Fitting a nanobody to a cadherin-like domain from Vibrio

An acidic, polar protein surface poses a chemical problem: its carboxylates, amides and hydroxyls are already well served by water. A binder must replace the hydrogen bonds it displaces while finding nonpolar surface to bury. The target here, a cadherin-like domain-containing protein from Vibrio, offers such a surface, and the binder is a nanobody of 124 residues.

Target sequence: NATDVENDNLTVSNVQLTDPNSGSITFNSGTGEWEFTPAPDYNGPVEITYTITDDGTTSGASDPKSVNGNASFNVTEVNDAPTTSEVVLSDIAEDSTAVEITQADLLANASDIENDTLMVSNVQLVDPSSGTLDFDNVTGTWSFTPAPGYNGKVDLTYDITDNGTTNGVSDPQTVSGTATFEVTEVNDAPVTSEVTLSSTEEDGDSLTITATELLSNASDPESDNLTV

Starting nanobody: QVQLVESGGSLVQPGGSLRLSCAASGRSVRSLEVGWFRQAPGKEREFVAAIRGGSDTTNYADSAKGRFTLSRDNTKNTVYLQMNSLKPDDTAVYYCAATLWYPLKFKESNFDYWGQGTQVTVSS

Co-folded model of the target and the binder:
Amino acid sequence: NATDVENDNLTVSNVQLTDPNSGSITFNSGTGEWEFTPAPDYNGPVEITYTITDDGTTSGASDPKSVNGNASFNVTEVNDAPTTSEVVLSDIAEDSTAVEITQADLLANASDIENDTLMVSNVQLVDPSSGTLDFDNVTGTWSFTPAPGYNGKVDLTYDITDNGTTNGVSDPQTVSGTATFEVTEVNDAPVTSEVTLSSTEEDGDSLTITATELLSNASDPESDNLTV
Amino acid sequence: QVQLVESGGSLVQPGGSLRLSCAASGRSVRSLEVGWFRQAPGKEREFVAAIRGGSDTTNYADSAKGRFTLSRDNTKNTVYLQMNSLKPDDTAVYYCAATLWYPLKFKESNFDYWGQGTQVTVSS
Repeated sequence: NATDVENDNLTVSNVQLTDPNSGSITFNSGTGEWEFTPAPDYNGPVEITYTITDDGTTSGASDPKSVNGNASFNVTEVNDAPTTSEVVLSDIAEDSTAVEITQADLLANASDIENDTLMVSNVQLVDPSSGTLDFDNVTGTWSFTPAPGYNGKVDLTYDITDNGTTNGVSDPQTVSGTATFEVTEVNDAPVTSEVTLSSTEEDGDSLTITATELLSNASDPESDNLTV
Repeated sequence: QVQLVESGGSLVQPGGSLRLSCAASGRSVRSLEVGWFRQAPGKEREFVAAIRGGSDTTNYADSAKGRFTLSRDNTKNTVYLQMNSLKPDDTAVYYCAATLWYPLKFKESNFDYWGQGTQVTVSS
């Protein structure tokens, strides 16, 4: 709060900070007010000094008198919440093995004005039918496995908490984060195994072989149509 | 409780090499942000290098880039700092530090666990 002096036949002058490292103080002649701006990252005591002068007279002649004043206040340390924006992770293929997601991945867009340290917690799938998400406390990472046959968007939500302080006391602040990626569809190659066809007799008859017979053990994991 | 024990500090000639070790216990080094700091006589402790737990991403102070290499051996639960092309200015006590948090900046106050330090002396 900047000092504000009511002028009841008094004027204030010589407003100065005792310690200029605490910030700056400026006068607005339009409003008659002083504005204090803290130095970057400053917290602690602020003291100002000033002179009060009256418009007094003695026997009809000007006779102003002055006195020096002091005022003090504190600039308090306040922890601000971290900020982030949606993280886009690398896409993975349908039916992939588990993919590892790290704290670094989820914090890619995070920042904190006080440069505090951050912790990610409460990582959840928005749609649990998209797969499974497990935390491995040995590695400190999350493992996502897509549900069998799933393709489409995967969204995560999580919390980001700092270890900040306010006035030297623990005051962690939290922001929500989101991350997204795609599980992409994959066309797998068909599989087949040996087909045993009917036997034919020697000496005469041709054997008719159909595409249906040759495809009898074939399959396609994506259920695509098969041709010979 | 994470405990860190440094080793490998010694006296070396300029241009020489040393490998420092930071053996961790109580927690896997894969889950820790592990850094090295150093403090020369009469100076403040300064950041040297750090390795990110899950991603193995390494970060180096300008004074260390190109000369120092971090690595991690998960089976021995140990982080190594390979120091090459050592100069007298590298003389310091080297400290291993760790945190379970994710530091946005590699400053002393962002690390929670500290070793006792190991002395590196590069003769002039």

Numbering runs sequentially along each chain, without an antibody numbering scheme. Nothing here is measured in a laboratory; every structure and every outcome is computed.

The starting design leans mostly on its CDR3 loop. Binder Trp101 lies against target Thr117, Leu118, Met119, Asp162 and Asn163. Binder Tyr102 meets target Gln103, Ala104 and Leu107 and forms a backbone-to-backbone hydrogen bond with target Leu118, while binder Leu104 rests on target Ser111, Asp112 and Leu118. CDR1 reaches the target loop at Val138 and Thr139. Each trial makes substitutions in the binder and is compared with the incumbent, the best design so far.

Trial 1. Does G53S impair binding to the target?

Prediction: No, it improves binding, and the variant becomes the incumbent. Gly53 in CDR2 has no consistent contact with the target, and the serine only grazes target Gln103. So faint a contact hardly explains the gain; serine may instead restrain a flexible loop.

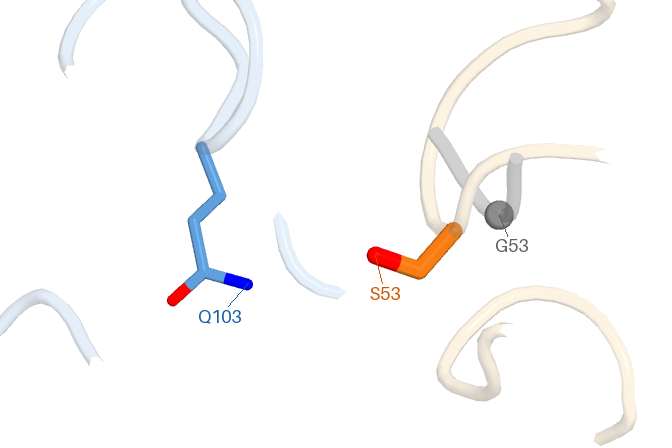
G53S beside target Gln103, with the old side chain in gray, the new one in orange and target residues in blue. Throughout, dashed lines are the polar contacts of just the one model drawn; the discussion ignores those that don't recur across predictions.

Trial 2. What happens to binding in the variant with R30Y, G54A and K105E?

Prediction: It likely goes up, and all three are carried forward. In CDR1, Tyr30 trades the arginine's salt bridge with target Glu100 for a hydrogen bond and stays against target Thr139. In CDR2, Ala54 settles on target Thr102, which glycine only brushed. In CDR3, Glu105 lies against target Asn115, where the incumbent's lysine has no lasting contact. Binder Arg27 and Tyr102 also gain hydrogen bonds, to the backbone of target Asn137 and to target Thr117 respectively, while binder Ser28 loses one to target Val138. A closer overall fit may be responsible, but no single substitution can take the credit.

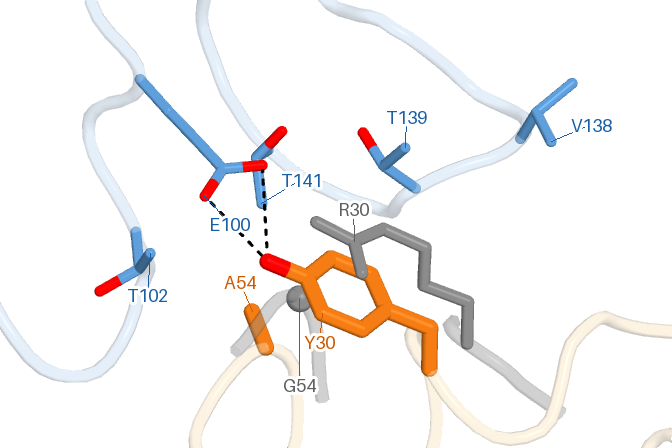
R30Y and G54A with target Glu100, Thr102, Val138, Thr139 and Thr141.

Trial 3. Should the combination Y30D, L100V and N110W be avoided?

Prediction: Yes, binding drops sharply, and the incumbent stays. The variant has no reliable placement on the target, so only the old contacts can guide an explanation. Aspartate would bring a negative charge to where Tyr30 bonds to target Glu100. In CDR3, tryptophan might crowd the spot where Asn110 meets target Asn115 and Thr117, and valine might disturb the backbone hydrogen bond from binder Leu100 to target Gln103. Any of these could contribute.

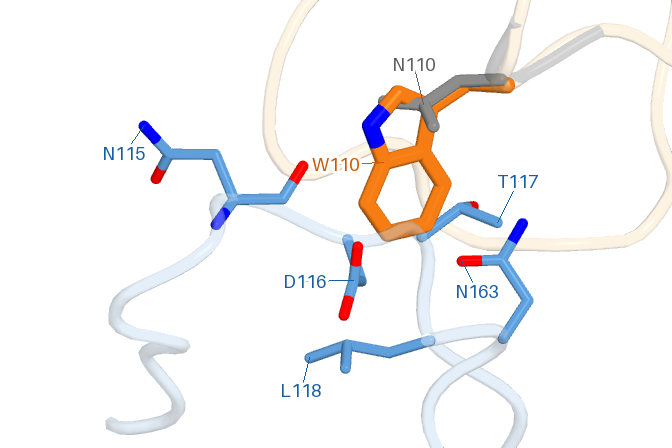
N110W, laid onto the incumbent's pose, with target Asn115, Asp116, Thr117, Leu118 and Asn163.

Trial 4. How does S31L affect recognition of the target?

Prediction: Recognition suffers badly, and Ser31 is kept. This small CDR1 residue sits against target Thr139, and with leucine in its place no trustworthy complex emerges. The likely reason is too little room for a larger side chain beside the target loop.

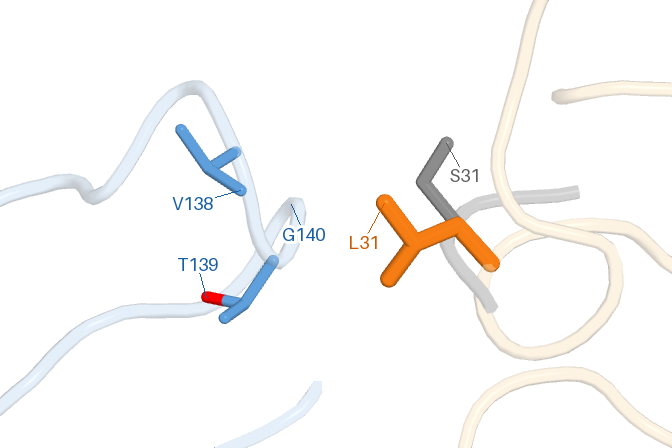
S31L with target Val138, Thr139 and Gly140.

Trial 5. Rank the variant with A54G, Y102F and E105K against the incumbent: which binds more strongly?

Prediction: The incumbent binds more strongly and is retained. Gly54 only skims target Thr102, on which the alanine rests. Phe102 keeps the tyrosine's packing and its backbone pairing with target Leu118, but loses the backbone hydrogen bond to target Thr117. Lys105 touches target Asn115 much as glutamate does. The missing methyl at position 54 is a plausible cause, though the three effects cannot be separated.

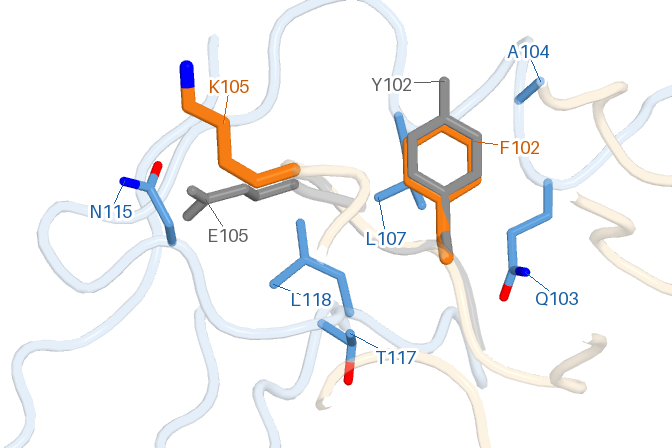
Y102F and E105K with target Gln103, Ala104, Leu107, Asn115, Thr117 and Leu118.

Trial 6. Is S55K expected to be affinity-enhancing or affinity-reducing?

Prediction: It is expected to be enhancing, and the variant becomes the incumbent. Ser55 in CDR2 makes no regular contact. Lysine stretches along target Thr102 and Ala104 and ends in a salt bridge with target Asp105, while binder Tyr30 adds packing against target Glu100. Lysine probably suits this helix because its hydrocarbon stem covers surface and its charged tip reaches a carboxylate.

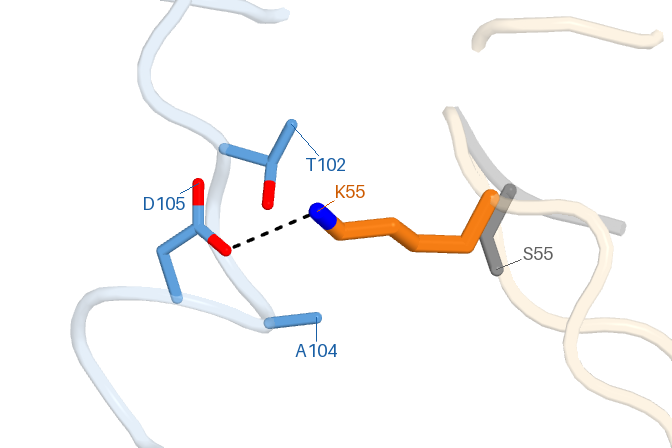
S55K with target Thr102, Ala104 and Asp105.

Trial 7. Does L100E impair binding?

Prediction: No, binding is left essentially intact, and the incumbent keeps its leucine. Both residues at binder position 100 bond to target Gln103 through their backbone, which may be why such different side chains serve equally. Binder Arg27 loses its hydrogen bond to target Asn137 at no evident cost.

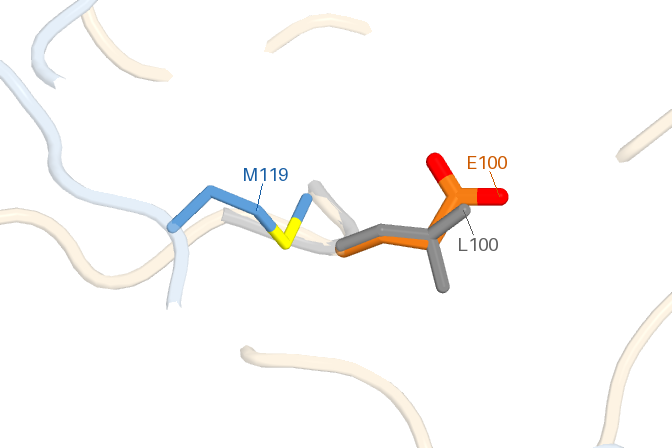
L100E beside target Met119.

Trial 8. What happens to binding in the E105T variant?

Prediction: It likely stays put, so Glu105 remains. The glutamate touches and hydrogen-bonds to target Asn115; threonine also touches that residue and bonds to its backbone. A negative charge seems unnecessary here when another polar group can do the job.

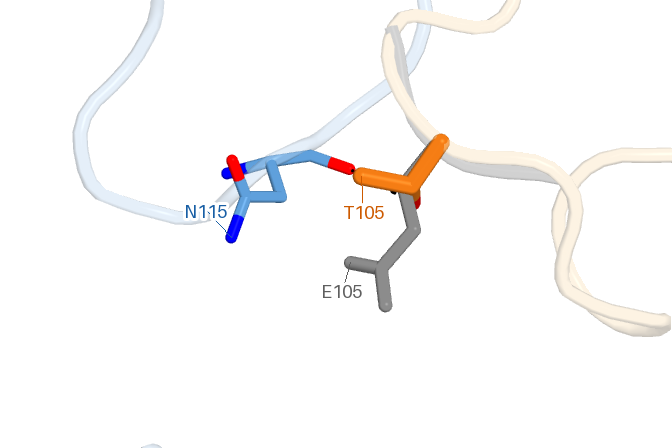
E105T beside target Asn115.

Trial 9. Should Y30L be avoided?

Prediction: Yes, binding drops, and Tyr30 stays. Leucine still meets target Thr139 but gives up both the packing and the hydrogen bond with target Glu100. Binder Arg27, Lys55 and Leu100 lose contacts too, although binder Lys107 gains a bond to the backbone of target Glu114. This single change suggests that position 30 benefits from the reach and the hydrogen-bond donor that leucine lacks.

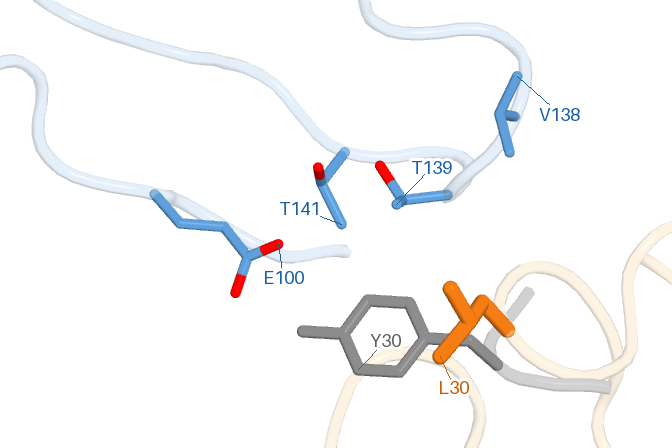
Y30L with target Glu100, Val138, Thr139 and Thr141.

Trial 10. What does A54L do to recognition of the target?

Prediction: Recognition suffers greatly, and Ala54 is kept. Leucine retains the contact with target Thr102 and extends to target Thr141, and new contacts appear at binder Ser31, Leu104 and Lys107. However, binder Tyr30 loses its hold on both target Glu100 and Thr139. The bulkier residue appears to displace the tyrosine, so the added contacts come at the expense of more useful ones.

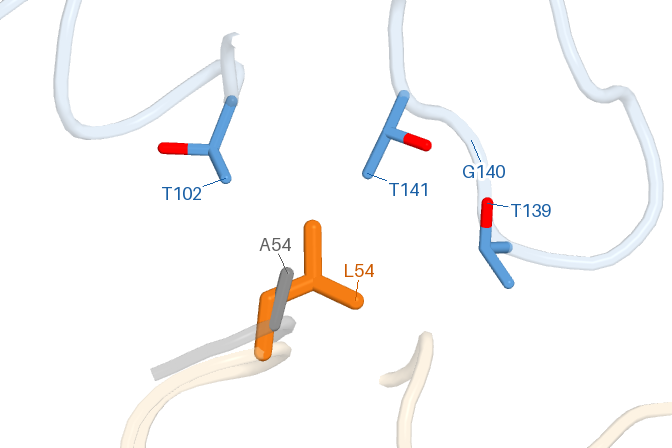
A54L with target Thr102, Thr139, Gly140 and Thr141.

Trial 11. Which binds more strongly, the incumbent or the variant with Y30W, L100I and K107R?

Prediction: The incumbent, by a wide margin, so none of these is adopted. Trp30 keeps target Thr139 but no longer engages target Glu100. Binder Ile100 touches target Met119 and lacks the backbone bond to target Gln103, a residue that binder Tyr102 also leaves. Arg107 in CDR3 bonds to the backbones of target Glu114 and Asn115, which the lysine only brushes. Those new bonds apparently cannot offset the losses, though the blame cannot be assigned to one substitution.

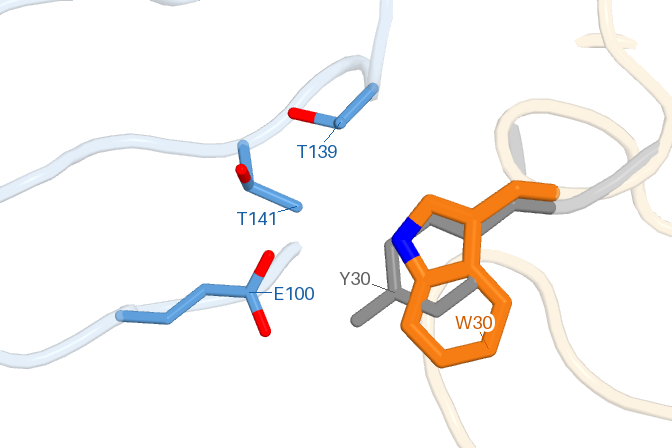
Y30W with target Glu100, Thr139 and Thr141.

Trial 12. Is S31K expected to raise or lower affinity?

Prediction: It is expected to lower it greatly, and the incumbent stands. Lysine keeps the serine's contact with target Thr139, adds target Gly140 and bonds to the backbone of target Asn137. Meanwhile, binder Arg27 loses its bond to that backbone, and binder Leu100 and Tyr102 lose contacts with target Gln103. Since leucine also fares badly here, size is the likelier problem than charge.

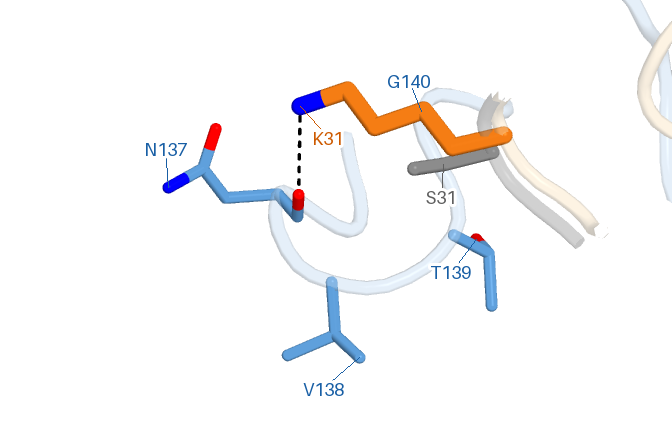
S31K with target Asn137, Val138, Thr139 and Gly140.

Trial 13. Does L104W impair binding?

Prediction: Yes, binding is severely impaired, and Leu104 is retained. This CDR3 leucine nestles among target Ser111, Asp112 and Leu118, whereas the tryptophan variant yields no dependable binding geometry. The rigid indole is probably too large for a hollow that fits leucine.

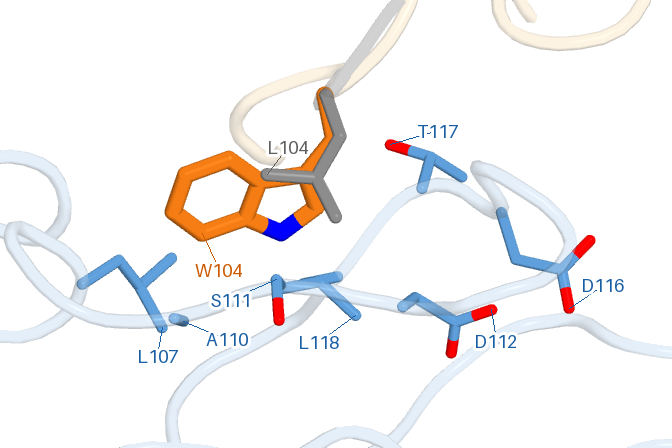
L104W, laid onto the incumbent's pose, with target Leu107, Ala110, Ser111, Asp112, Asp116, Thr117 and Leu118.

Trial 14. What happens to binding with Y30S, Y102L and N110K together?

Prediction: It likely falls a long way, and the incumbent is unchanged. Ser30 loses target Glu100 and scarcely reaches target Thr139. Leu102 keeps target Ala104, Leu107 and the backbone pairing with Leu118, but loses target Gln103 and the bond to Thr117. Lys110 reproduces the asparagine's contacts with target Asn115 and Thr117, while binder Lys55 slips off target Thr102 and Ala104. Shrinking the two tyrosines is the likelier cause, though neither change is isolated.

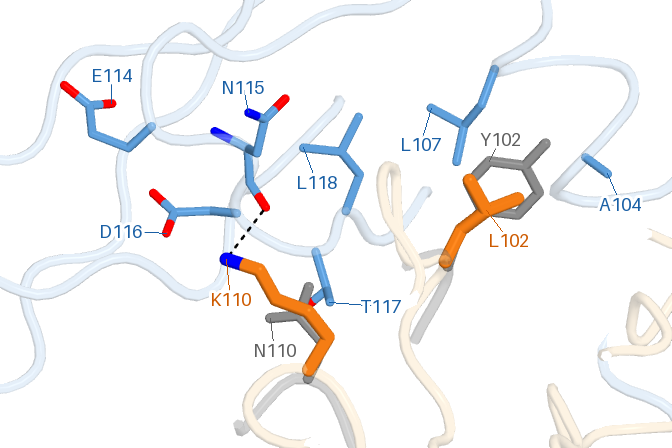
Y102L and N110K with target Ala104, Leu107, Glu114, Asn115, Asp116, Thr117 and Leu118.

Trial 15. Should the combination Y30S, Y102L and L104N be avoided?

Prediction: Yes, binding drops steeply, and all three are discarded. No convincing arrangement of the complex is found. Besides removing the same two aromatic rings, this variant puts a polar amide where binder Leu104 meets target Leu118. That could cost nonpolar packing, but its share of the loss is unknown.

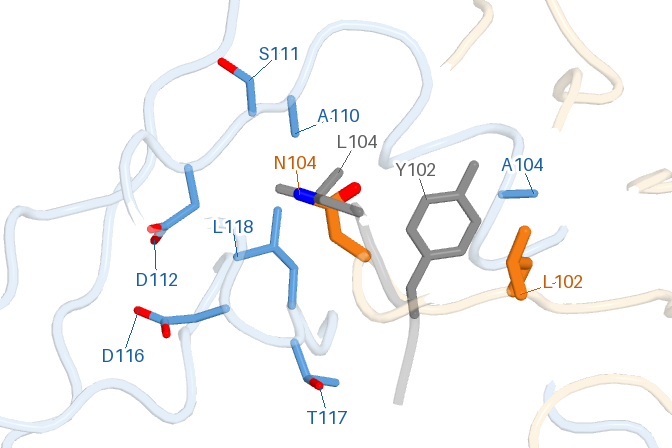
L104N and Y102L with target Ala104, Ala110, Ser111, Asp112, Asp116, Thr117 and Leu118.

Trial 16. How do A54K, W101L and Y102I together affect recognition?

Prediction: Recognition suffers heavily, and the incumbent holds. The variant's position on the target is too uncertain to give new contacts. Lysine may crowd the space by target Thr102, as leucine seems to. Leu101 is unlikely to cover the tryptophan's broad patch around target Met119 and Asn163, and Ile102 removes the ring that meets the target helix at Gln103, Ala104 and Leu107. These possibilities cannot be told apart.

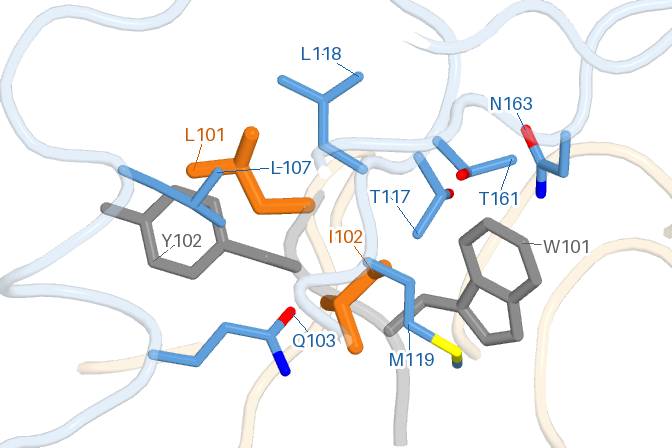
Y102I and W101L with target Gln103, Leu107, Thr117, Leu118, Met119, Thr161 and Asn163.

Trial 17. Rank P103V against the incumbent: which binds more strongly?

Prediction: The variant appears stronger and becomes the incumbent. Proline and valine at this CDR3 position both make only glancing contact with target Thr117, so direct contact does not explain the gain. Elsewhere, binder Arg52 comes to rest on target Ala104 and binder Leu104 on target Asn115, while binder Tyr102 loses its backbone bond to target Thr117. Removing the proline ring may let the loop seat itself differently.

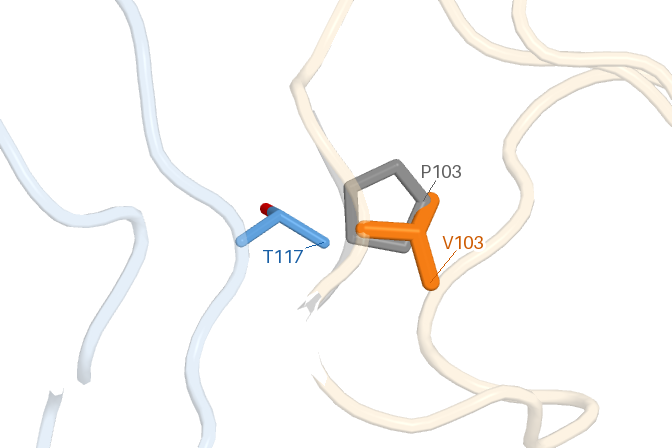
P103V beside target Thr117.

The best design overall carries R30Y, G53S, G54A, S55K, P103V and K105E. It is predicted to bind far better than the starting nanobody, and its interface is modelled with confidence.

Final nanobody: QVQLVESGGSLVQPGGSLRLSCAASGRSVYSLEVGWFRQAPGKEREFVAAIRSAKDTTNYADSAKGRFTLSRDNTKNTVYLQMNSLKPDDTAVYYCAATLWYVLEFKESNFDYWGQGTQVTVSS

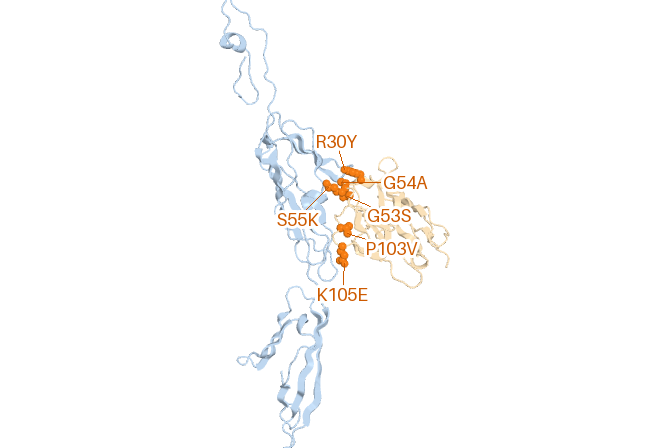
The whole final complex, with the target in pale blue, the binder in pale orange and the side chains that differ from the start as orange spheres.

For this target, the predictions favor a CDR3 core of Trp101, Tyr102 and Leu104 gathered around target Leu118, with the backbone of binder residue 102 paired to it. The case for the two aromatic residues rests on their contacts and on combined substitutions, while position 104 appears to want a nonpolar side chain of leucine's size. Beside this core, they favor tyrosine at binder position 30 to span target Glu100 and Thr139, and lysine at 55 to reach target Asp105. Small residues suit the seemingly tight positions, serine at 31 and alanine at 54. Serine at 53 and valine at 103 are favored too, perhaps through loop shape. There is latitude at binder position 100, which accepts leucine or glutamate, and at 105, which accepts glutamate or threonine.

The predictions argue against adding bulk at binder positions 31, 54 and 104, against stripping out the aromatic rings, and against changes that cost position 30 its hold on target Glu100, even when new contacts appear elsewhere.